# Side-chain substitutions in a nanobody designed against BH2997

Target, the BH2997 protein of Halalkalibacterium halodurans: MDVSFVRDYINLVDHLSDALLLVDKTYEFIGMSAEEWGRLSSQEKRGYLQTMADDVIYALGAMQKVRVGESIISYEHQAQAIIVNSANDVAHVIRLK

Starting nanobody: QVQLQESGGGLVQAGGSLRLSCAASGTTLSNKILGWYRQAPGKERELVASISRFGITVYADSVKGRFTISRDNAKNTVYLQMNSLKPEDTAVYYCAVIINKGFLGPPEVAYWGQGTQVTVSS

Modelled complex:
């Protein structure tokens, strides 16, 4: 794995983690209740969100869409971007480049 | 030293079942993406199933509905339950620690197991 890929991957995970923090009921992805999630520190949440982001990127290699909480996450090949869609027409776009 | 050791292979009649296990030493599997690969004679090694850290599973089309990958982090072990086995499932099965690239490229394998033979007779 070359240095360029590692840097790009870390950036992707960081950006997707930021988006996942804003997803309603994001904690359902890891089987956690709202109460359990609410007791976590910001640092603890960050660790889970980074691991969740890695799992979502993994799943998008095999699936067109992945549900996290109230959002649907997809990868758009032509745009080279991850799209985080909520039910209310809000889309967060994470570009690979 | 990281070592992956498969077990549970053997000879089984078509329609039968086997459960493969893979135990790790020298590393903790709980923070890894894990997979099972297989290689039939004269063919390239192919991914059969993989499982992410939070339990997302991926299966080759040829095994969907028949095989189930699972993990037991407390035992540092990954499993492959193989049901409704067919002669075309005959292969050496390898467990693997996968380096995740998702949609960004082909997966790479950090560590391979030694392999276990599965033979399915008609």
């Amino acid at each position: 794995m070359d240095v360029s890929f590692v840097r790009d991957y870390i950036n992707l995970v960081d950006h997707l983690s930021d988006a996942l923090l804003l997803v309603d009921k994001t904690y359902e992805f890891i089987g956690m209740s709202a109460e359990e999630w609410g007791r976590l520190s910001s640092q603890e949440k960050r660790g889970y969100l980074q691991t969740m982001a890695d799992d979502v990127i993994y799943a998008l290699g095999a699936m067109q869409k992945v549900r996290v909480g109230e959002s649907i996450i997809s990868y758009e090949h032509q745009a080279q971007a991850i799209i985080v869609n909520s039910a209310n027409d809000v889309a967060h776009v994470i570009r690979l480049k | 030293q990281v070592q992956l050791q498969e077990s549970g292979g053997g000879l089984v009649q078509a329609g039968g079942s086997l459960r493969l296990s893979c135990a790790a030493s020298g590393t903790t599997l709980s923070n890894k993406i894990l997979g099972w690969y297989r290689q039939a004679p004269g063919k390239e090694r192919e991914l059969v199933a993989s499982i992410s850290r939070f339990g997302i599973t991926v299966y080759a089309d040829s095994v969907k509905g028949r095989f189930t990958i699972s993990r037991d982090n407390a035992k540092n072990t990954v499993y492959l339950q193989m049901n409704s086995l067919k002669p075309e499932d005959t292969a050496v099965y390898y467990c693997a620690v996968i380096i995740n690239k998702g949609f960004l490229g082909p997966p790479e394998v950090a560590y391979w197991g030694q392999g276990t033979q599965v033979t399915v007779s008609s």

The site was mostly helical, with nonpolar target residues flanking the acidic pair D54 and D55. The binder's CDR2 lay along target F29, I30, D55 and Y58, while CDR3 reached target Y9, L60 and Y75. Residues are numbered sequentially along each chain, not by an antibody scheme.

All structures and binding effects were computed, not measured. Each candidate was made from, and compared with, the best design so far, and its substitutions were carried forward only where stated.

## 1. S52A, R53P, N100Q

Binder S52 hydrogen-bonded to target D55, R53 formed a salt bridge with target D54, and N100 hydrogen-bonded to target Y9 and D54. Once these substitutions were made, the predicted interaction was severely undermined. No reliable complex emerged. Proline lacks a backbone NH and may have disrupted the main-chain bond from position 53 to target D55.

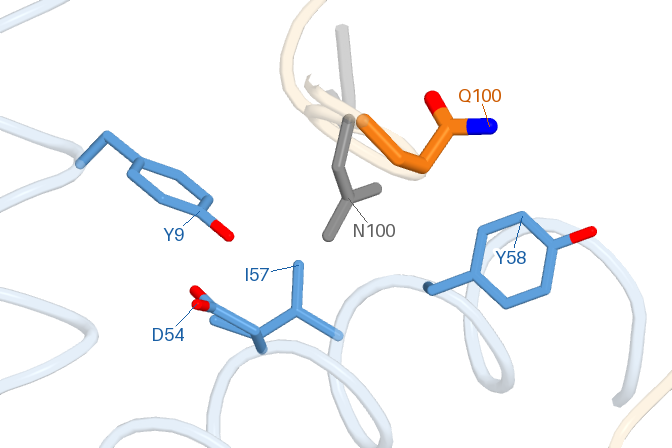
N100Q near target Y9, D54, I57 and Y58, with the old side chain gray, the new one orange and target residues blue. Here and below, any dashes link polar atoms that lie close in one sampled model; some don't hold up in repeat predictions, and the text doesn't count them.

## 2. I51N, F103V, E108I

Binder F103 rested against target I57, L60, Y75, I82 and L96, whereas I51 and E108 only grazed the target. Together, the substitutions compromised predicted affinity. V103 no longer reached target I57 or I82, and binder S52 and V58 lost their packing against target Y58. Valine may have been too short for this hydrophobic patch.

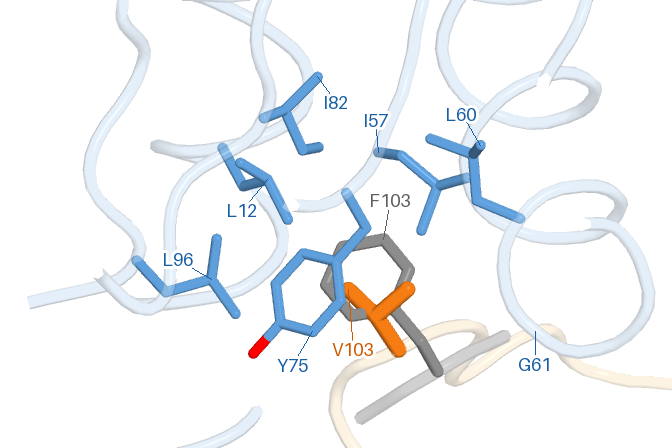
F103V with target I57, L60, Y75, I82 and L96.

## 3. R53Q, F54I, V58R

Binder R53 paired with target D54, F54 contacted target F29, I30, T51, M52 and D55, and V58 met target Y58 and A62. The modelled complex bound about as tightly as the best design so far, and the candidate was not retained. Q53 hydrogen-bonded to both target aspartates, I54 lost target T51 and M52, and R58 bonded to the backbone of target G61. Gains may have offset losses.

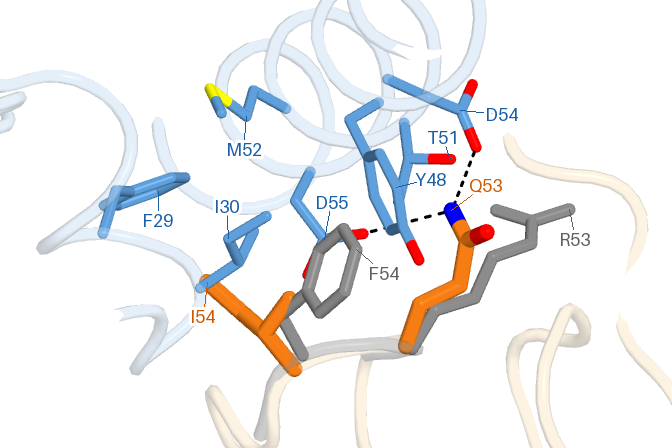
F54I and R53Q with target F29, I30, T51, M52, D54 and D55.

## 4. I51V, F54L, G102L

Binder F54 occupied the patch around target F29 and I30, while I51 and G102 brushed target Y58. This variant showed reduced predicted binding. Its placement on the target was uncertain, so contacts could not explain the decline.

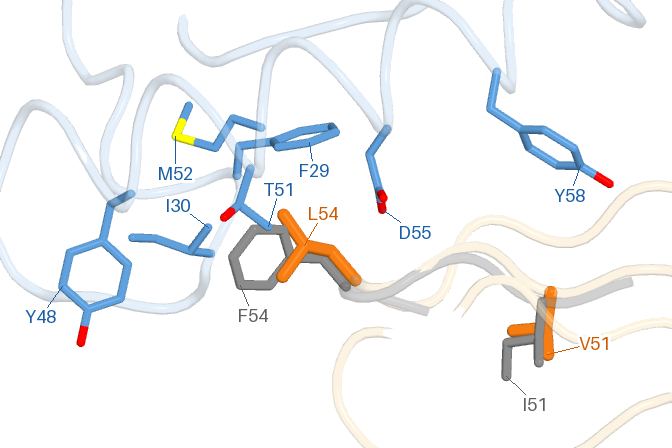
F54L and I51V with target F29, I30, M52 and Y58.

## 5. R53S, K101R, F103I

Binder R53 held the salt bridge to target D54, K101 lay against target M1 and F5, and F103 covered the patch around target L60. With these substitutions, the predicted interaction was strengthened, and all three were carried forward. S53 bonded to target D55 through both side chain and backbone, R101 made only glancing contact, and I103 kept target L60, Y75, I82 and L96. Neither the salt bridge nor the aromatic ring appeared essential.

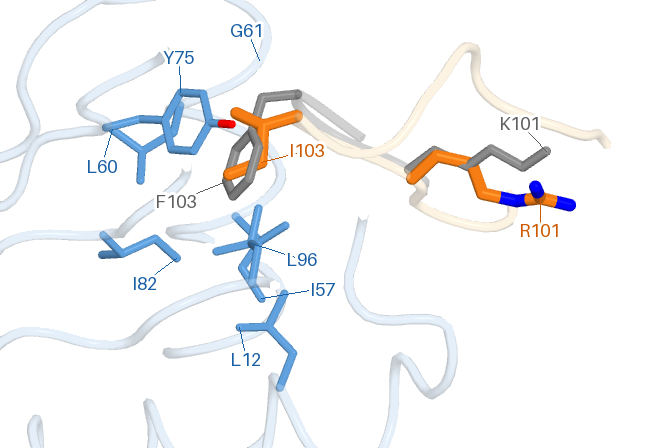
F103I and K101R with target I57, L60, Y75, I82 and L96.

## 6. T57P, G102L

Binder T57 and G102 each lightly contacted target Y58, with G102 also near target I57 and G61. The pair lowered predicted affinity. L102 merely skimmed target F5, and hydrogen bonds from the binder S50 backbone to target Y58 and from binder N100 to target D54 disappeared. Adding proline or removing glycine may have altered the loop conformations.

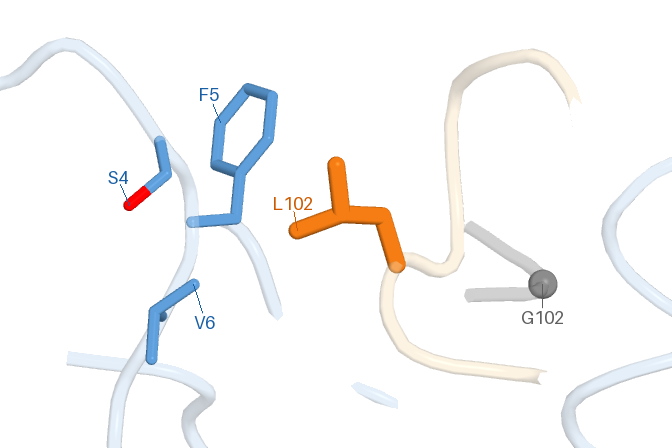
G102L near target S4, F5 and V6, with the earlier binder overlaid on the new pose.

## 7. N31Y, G105V

Binder N31, in CDR1, grazed target T51, and G105 had no persistent contact. The resulting complex was predicted to bind more tightly, and both substitutions were kept. Y31 settled against target Y48 and T51, while V105 remained uninvolved. Binder I56 gained target M63 and L104 gained target Y75, although several contacts with target Y58 were lost. The ring plausibly extended the interface, but an indirect effect of V105 was also possible.

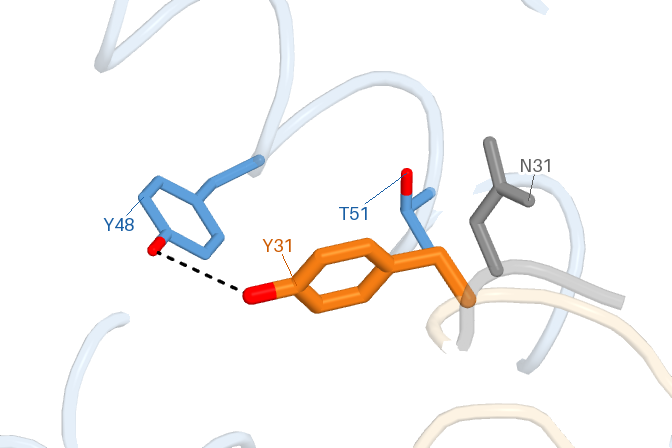
N31Y with target Y48 and T51.

## 8. F54V, V58N

Binder F54 spanned target F29, I30, T51, M52 and D55, and V58 contacted target A62. The variant showed sharply reduced binding in the prediction. V54 fell short of target T51 and M52, N58 made only faint contacts, and binder I56 lost target M63. Reduced nonpolar coverage was a likely cause.

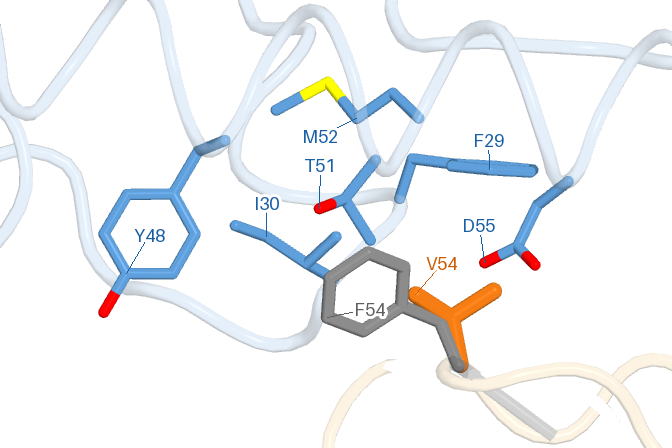
F54V with target F29, I30, T51, M52 and D55.

## 9. F54L, L104K

Binder F54 sat in the target's F29/I30 patch, and L104 lay against target G61 and Y75. Once both were replaced, the modelled interaction was greatly weakened. L54 kept the partners of phenylalanine, and K104 bonded to the backbone of target G61, but binder Y31 lost target T51 and I56 lost target M63. Placing a charge beside a nonpolar surface may have cost more than the new bond returned.

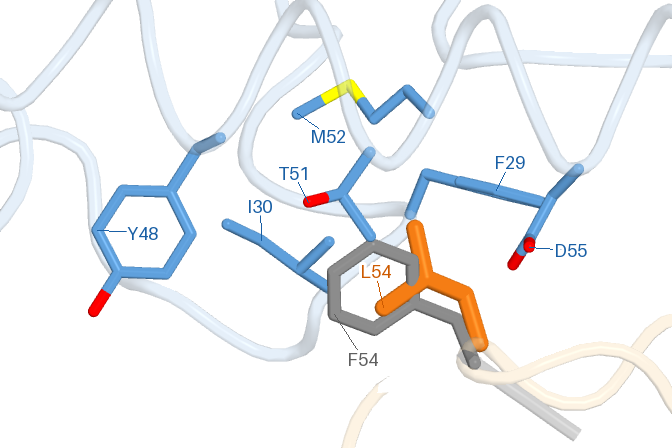
F54L with target F29, I30, T51, M52 and D55.

## 10. F54H, V58S, L104I

Binder F54 contacted the target surface including F29 and M52, V58 met target A62, and L104 met target G61 and Y75. These substitutions strongly compromised predicted affinity. H54 hydrogen-bonded to target T51 but lost target F29 and M52, while S58 and I104 retained only marginal contact. One polar bond probably could not replace the lost packing.

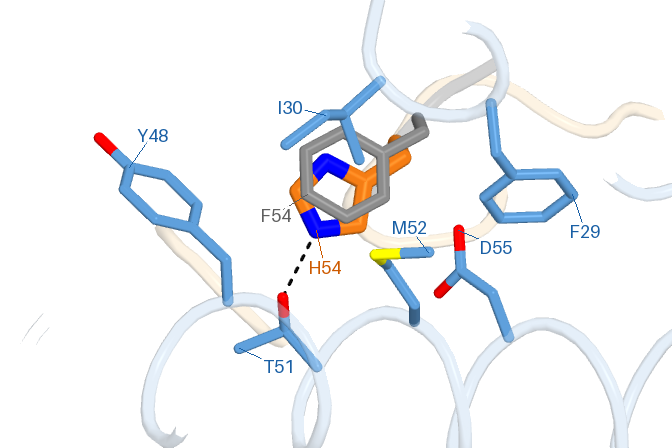
F54H with target F29, I30, T51, M52 and D55.

## 11. Y31W, S52H, F54W

Binder Y31 leaned against target Y48 and T51, S52 bonded to target D55, and F54 adjoined target F29 and I30. The complex was predicted to bind far less tightly. No dependable binding geometry was found. All three side chains grew, so crowding was plausible.

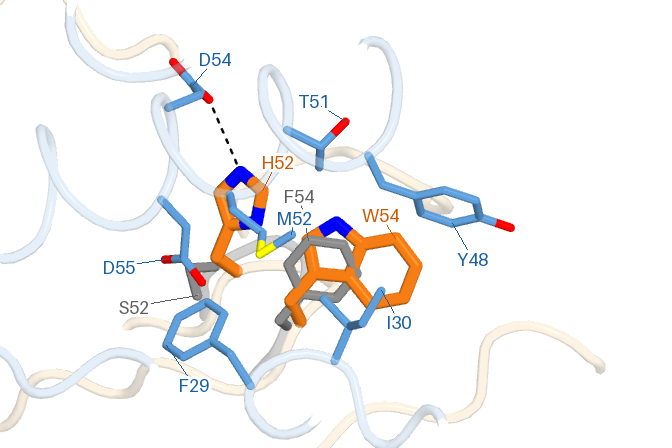
F54W and S52H with target F29, I30, M52, D54 and D55.

## 12. F54Y, G102Q, L104F

Binder F54 covered the target's F29/I30 patch, G102 skimmed target Y9 and I57, and L104 contacted target G61 and Y75. Predicted binding was reduced in this variant. Y54 kept the same partners, Q102 reached target F5, and F104 added target L60. The contacts therefore did not account for the decline.

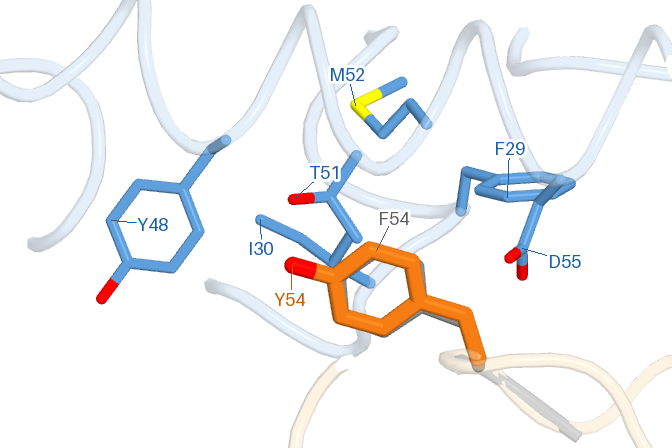
F54Y with target F29, I30, T51, M52 and D55.

## 13. F54Y, I56Y

Binder F54 and I56 both contacted target F29, with I56 also meeting target A59 and M63. With tyrosine at both positions, the predicted interaction was undermined. Y54 retained its neighbors, but Y56 lost target F29. The branched isoleucine may have fitted this surface better than a flat ring.

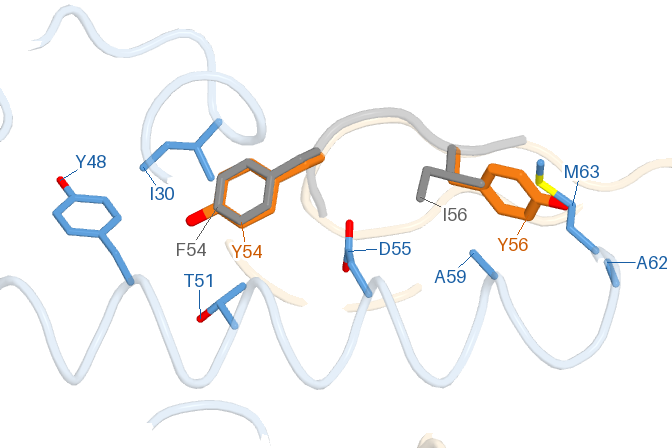
F54Y and I56Y with target I30, T51, D55, A59 and M63.

## 14. S53V, G102P, I103V

Binder S53 bonded to target D55, G102 lay near target Y9, and I103 contacted target I57, L60, Y75 and L96. The combination gave a much poorer predicted affinity. P102 met target Y9 and V53 met target T51, but V53 lost the side-chain bond to target D55, and V103 kept only target Y75. As in candidate 2, valine seemed too small at position 103.

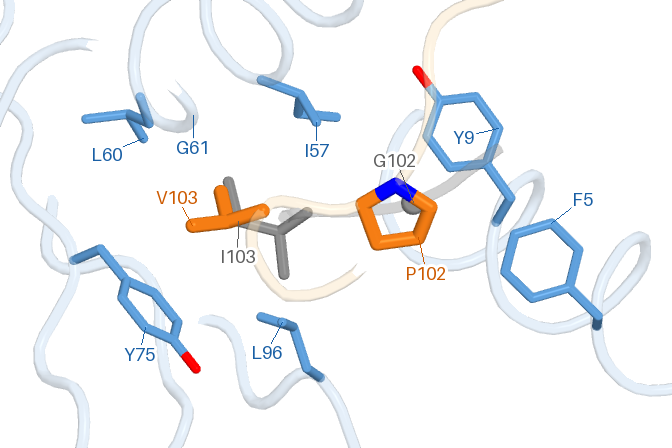
I103V and G102P with target Y9, I57, L60, Y75 and L96.

## 15. Y31E, G102P

Binder Y31 rested against target Y48 and T51, and G102 brushed target Y9 and I57. The modelled complex bound less tightly than the best design so far. P102 contacted target F5 and Y9, but E31 had no lasting contact and binder L104 lost target Y75. Glutamate presumably could not replace the ring, and proline may have constrained CDR3.

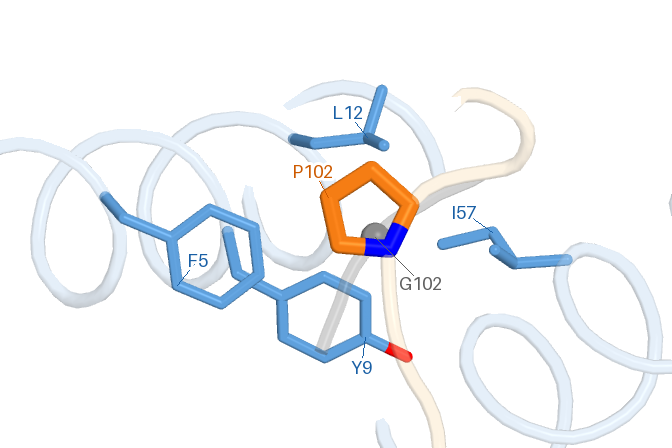
G102P with target F5, Y9, L12 and I57.

## 16. I33V, F54Y

Binder I33, in CDR1, contacted target Y58, and F54 lay in the target's F29/I30 patch. The variant showed weaker predicted binding. Both new residues kept the same partners, leaving no clear explanation. Every F54Y candidate had declined, suggesting a cost for the hydroxyl, although it was never tested alone.

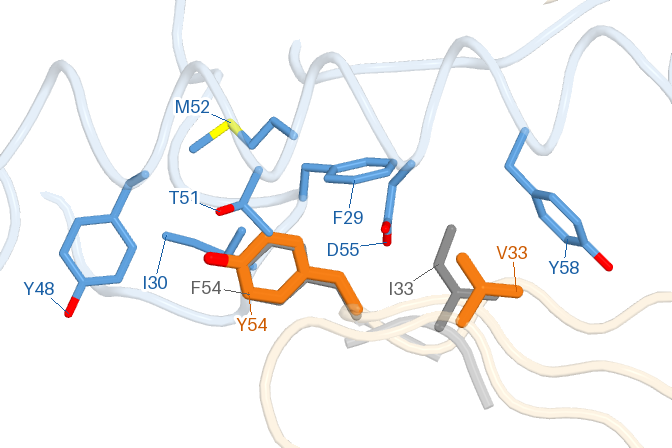
F54Y and I33V with target F29, I30, M52 and Y58.

## 17. Y31V, S52D, S53L

Binder Y31 contacted target Y48 and T51, while S52 and S53 both hydrogen-bonded to target D55. After these substitutions, the predicted interaction deteriorated greatly. The binder could not be placed reliably. D52 may have been repelled by target D55, and L53 offered no side-chain hydrogen bond.

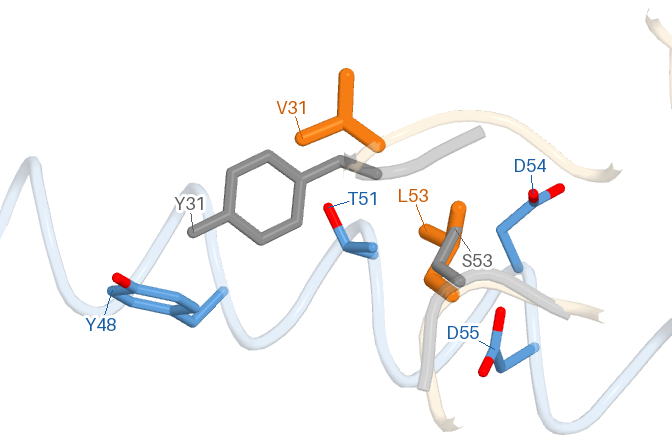
Y31V and S53L near target Y48, T51, D54 and D55, with the variant overlaid on the earlier pose.

## 18. S50Y, S52H, G102N

Binder S50 hydrogen-bonded to target Y58, S52 bonded to target D55, and G102 grazed target Y9 and I57. Introduced together, the substitutions severely compromised predicted affinity. No trustworthy arrangement resulted. Rings replacing two closely engaged serines may have held CDR2 away from the target helix.

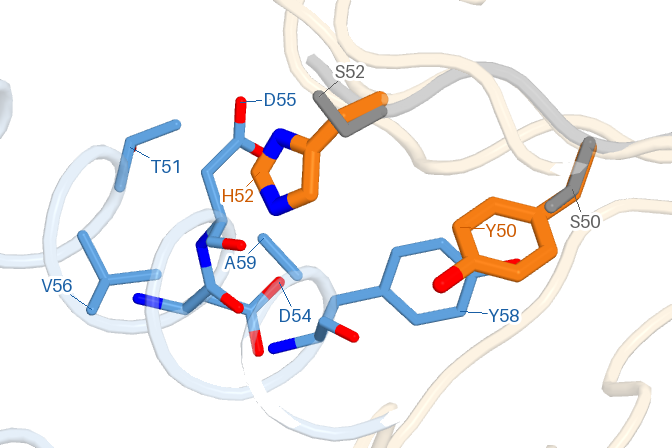
S52H and S50Y near target D54, D55, Y58 and A59, with the variant overlaid on the earlier pose.

## 19. S52V, S53N, L104V

Binder S52 and S53 bonded to target D55, and L104 contacted target G61 and Y75. The complex was predicted to bind more tightly, and all three substitutions were kept. V52 gave up its hydrogen bond but fitted against target D55 and Y58. N53 preserved both bonds to target D55 and added contact with target T51, while V104 kept target Y75. Binder I33 gained target D54, and F54 lost its packing, though not its backbone bond, with target D55. Closer CDR2 packing with the polar anchor intact may explain the gain.

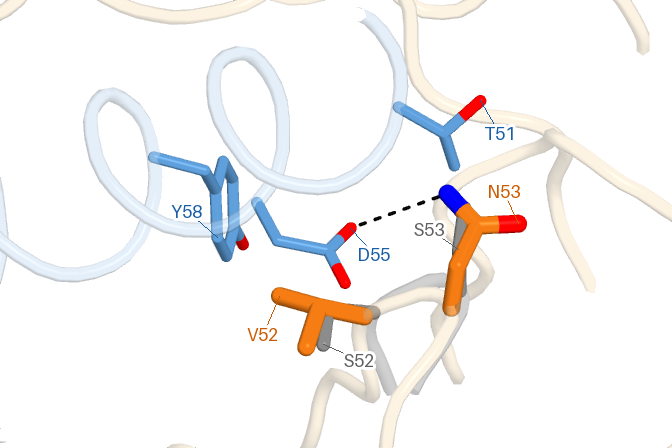
S53N and S52V with target T51, D55 and Y58.

## Final design and preferences of the target

Candidate 19 was the best design overall, with a confidently modelled interface and much stronger predicted binding than the start. It carried N31Y, S52V, R53N, K101R, F103I, L104V and G105V.

Final sequence: QVQLQESGGGLVQAGGSLRLSCAASGTTLSYKILGWYRQAPGKERELVASIVNFGITVYADSVKGRFTISRDNAKNTVYLQMNSLKPEDTAVYYCAVIINRGIVVPPEVAYWGQGTQVTVSS

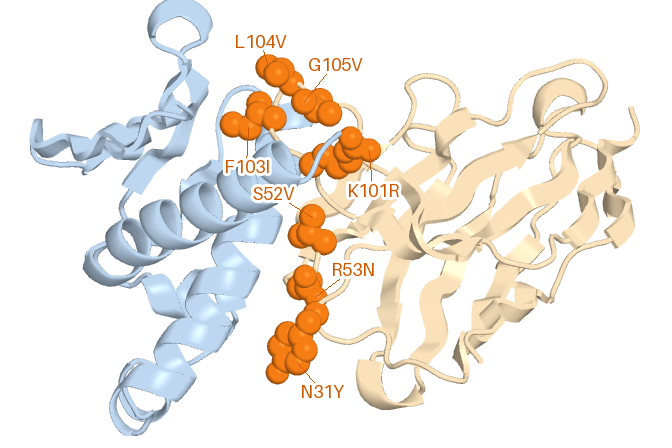
The final complex, with the target pale blue, the binder pale orange and side chains differing from the start as orange spheres.

Because substitutions were made in groups, preferences at individual positions remained inferences. In CDR2, the predictions favored backbone bonds from binder positions 53 and 54 to target D55, supported by a small polar asparagine or serine at 53. They favored phenylalanine at 54 against target F29, I30 and M52, although isoleucine was tolerated in one combination, and nonpolar I56 and V58 against target A59, M63 and A62. Compact binder residues S50 and V52, together with I33, suited target Y58.

Elsewhere, the predictions favored binder Y31 beside target T51, N100 bonded to target Y9 and the D54 backbone, isoleucine at 103 against target L60, Y75 and I82, and valine at 104 beside target Y75.

They disfavored combinations with rings at binder position 50 or 52, an acid at 31 or 52, nonpolar residues at 53, short polar residues at 58, valine at 103 or lysine at 104. Every candidate that replaced binder G102 also had weaker predicted binding, even when it added contacts.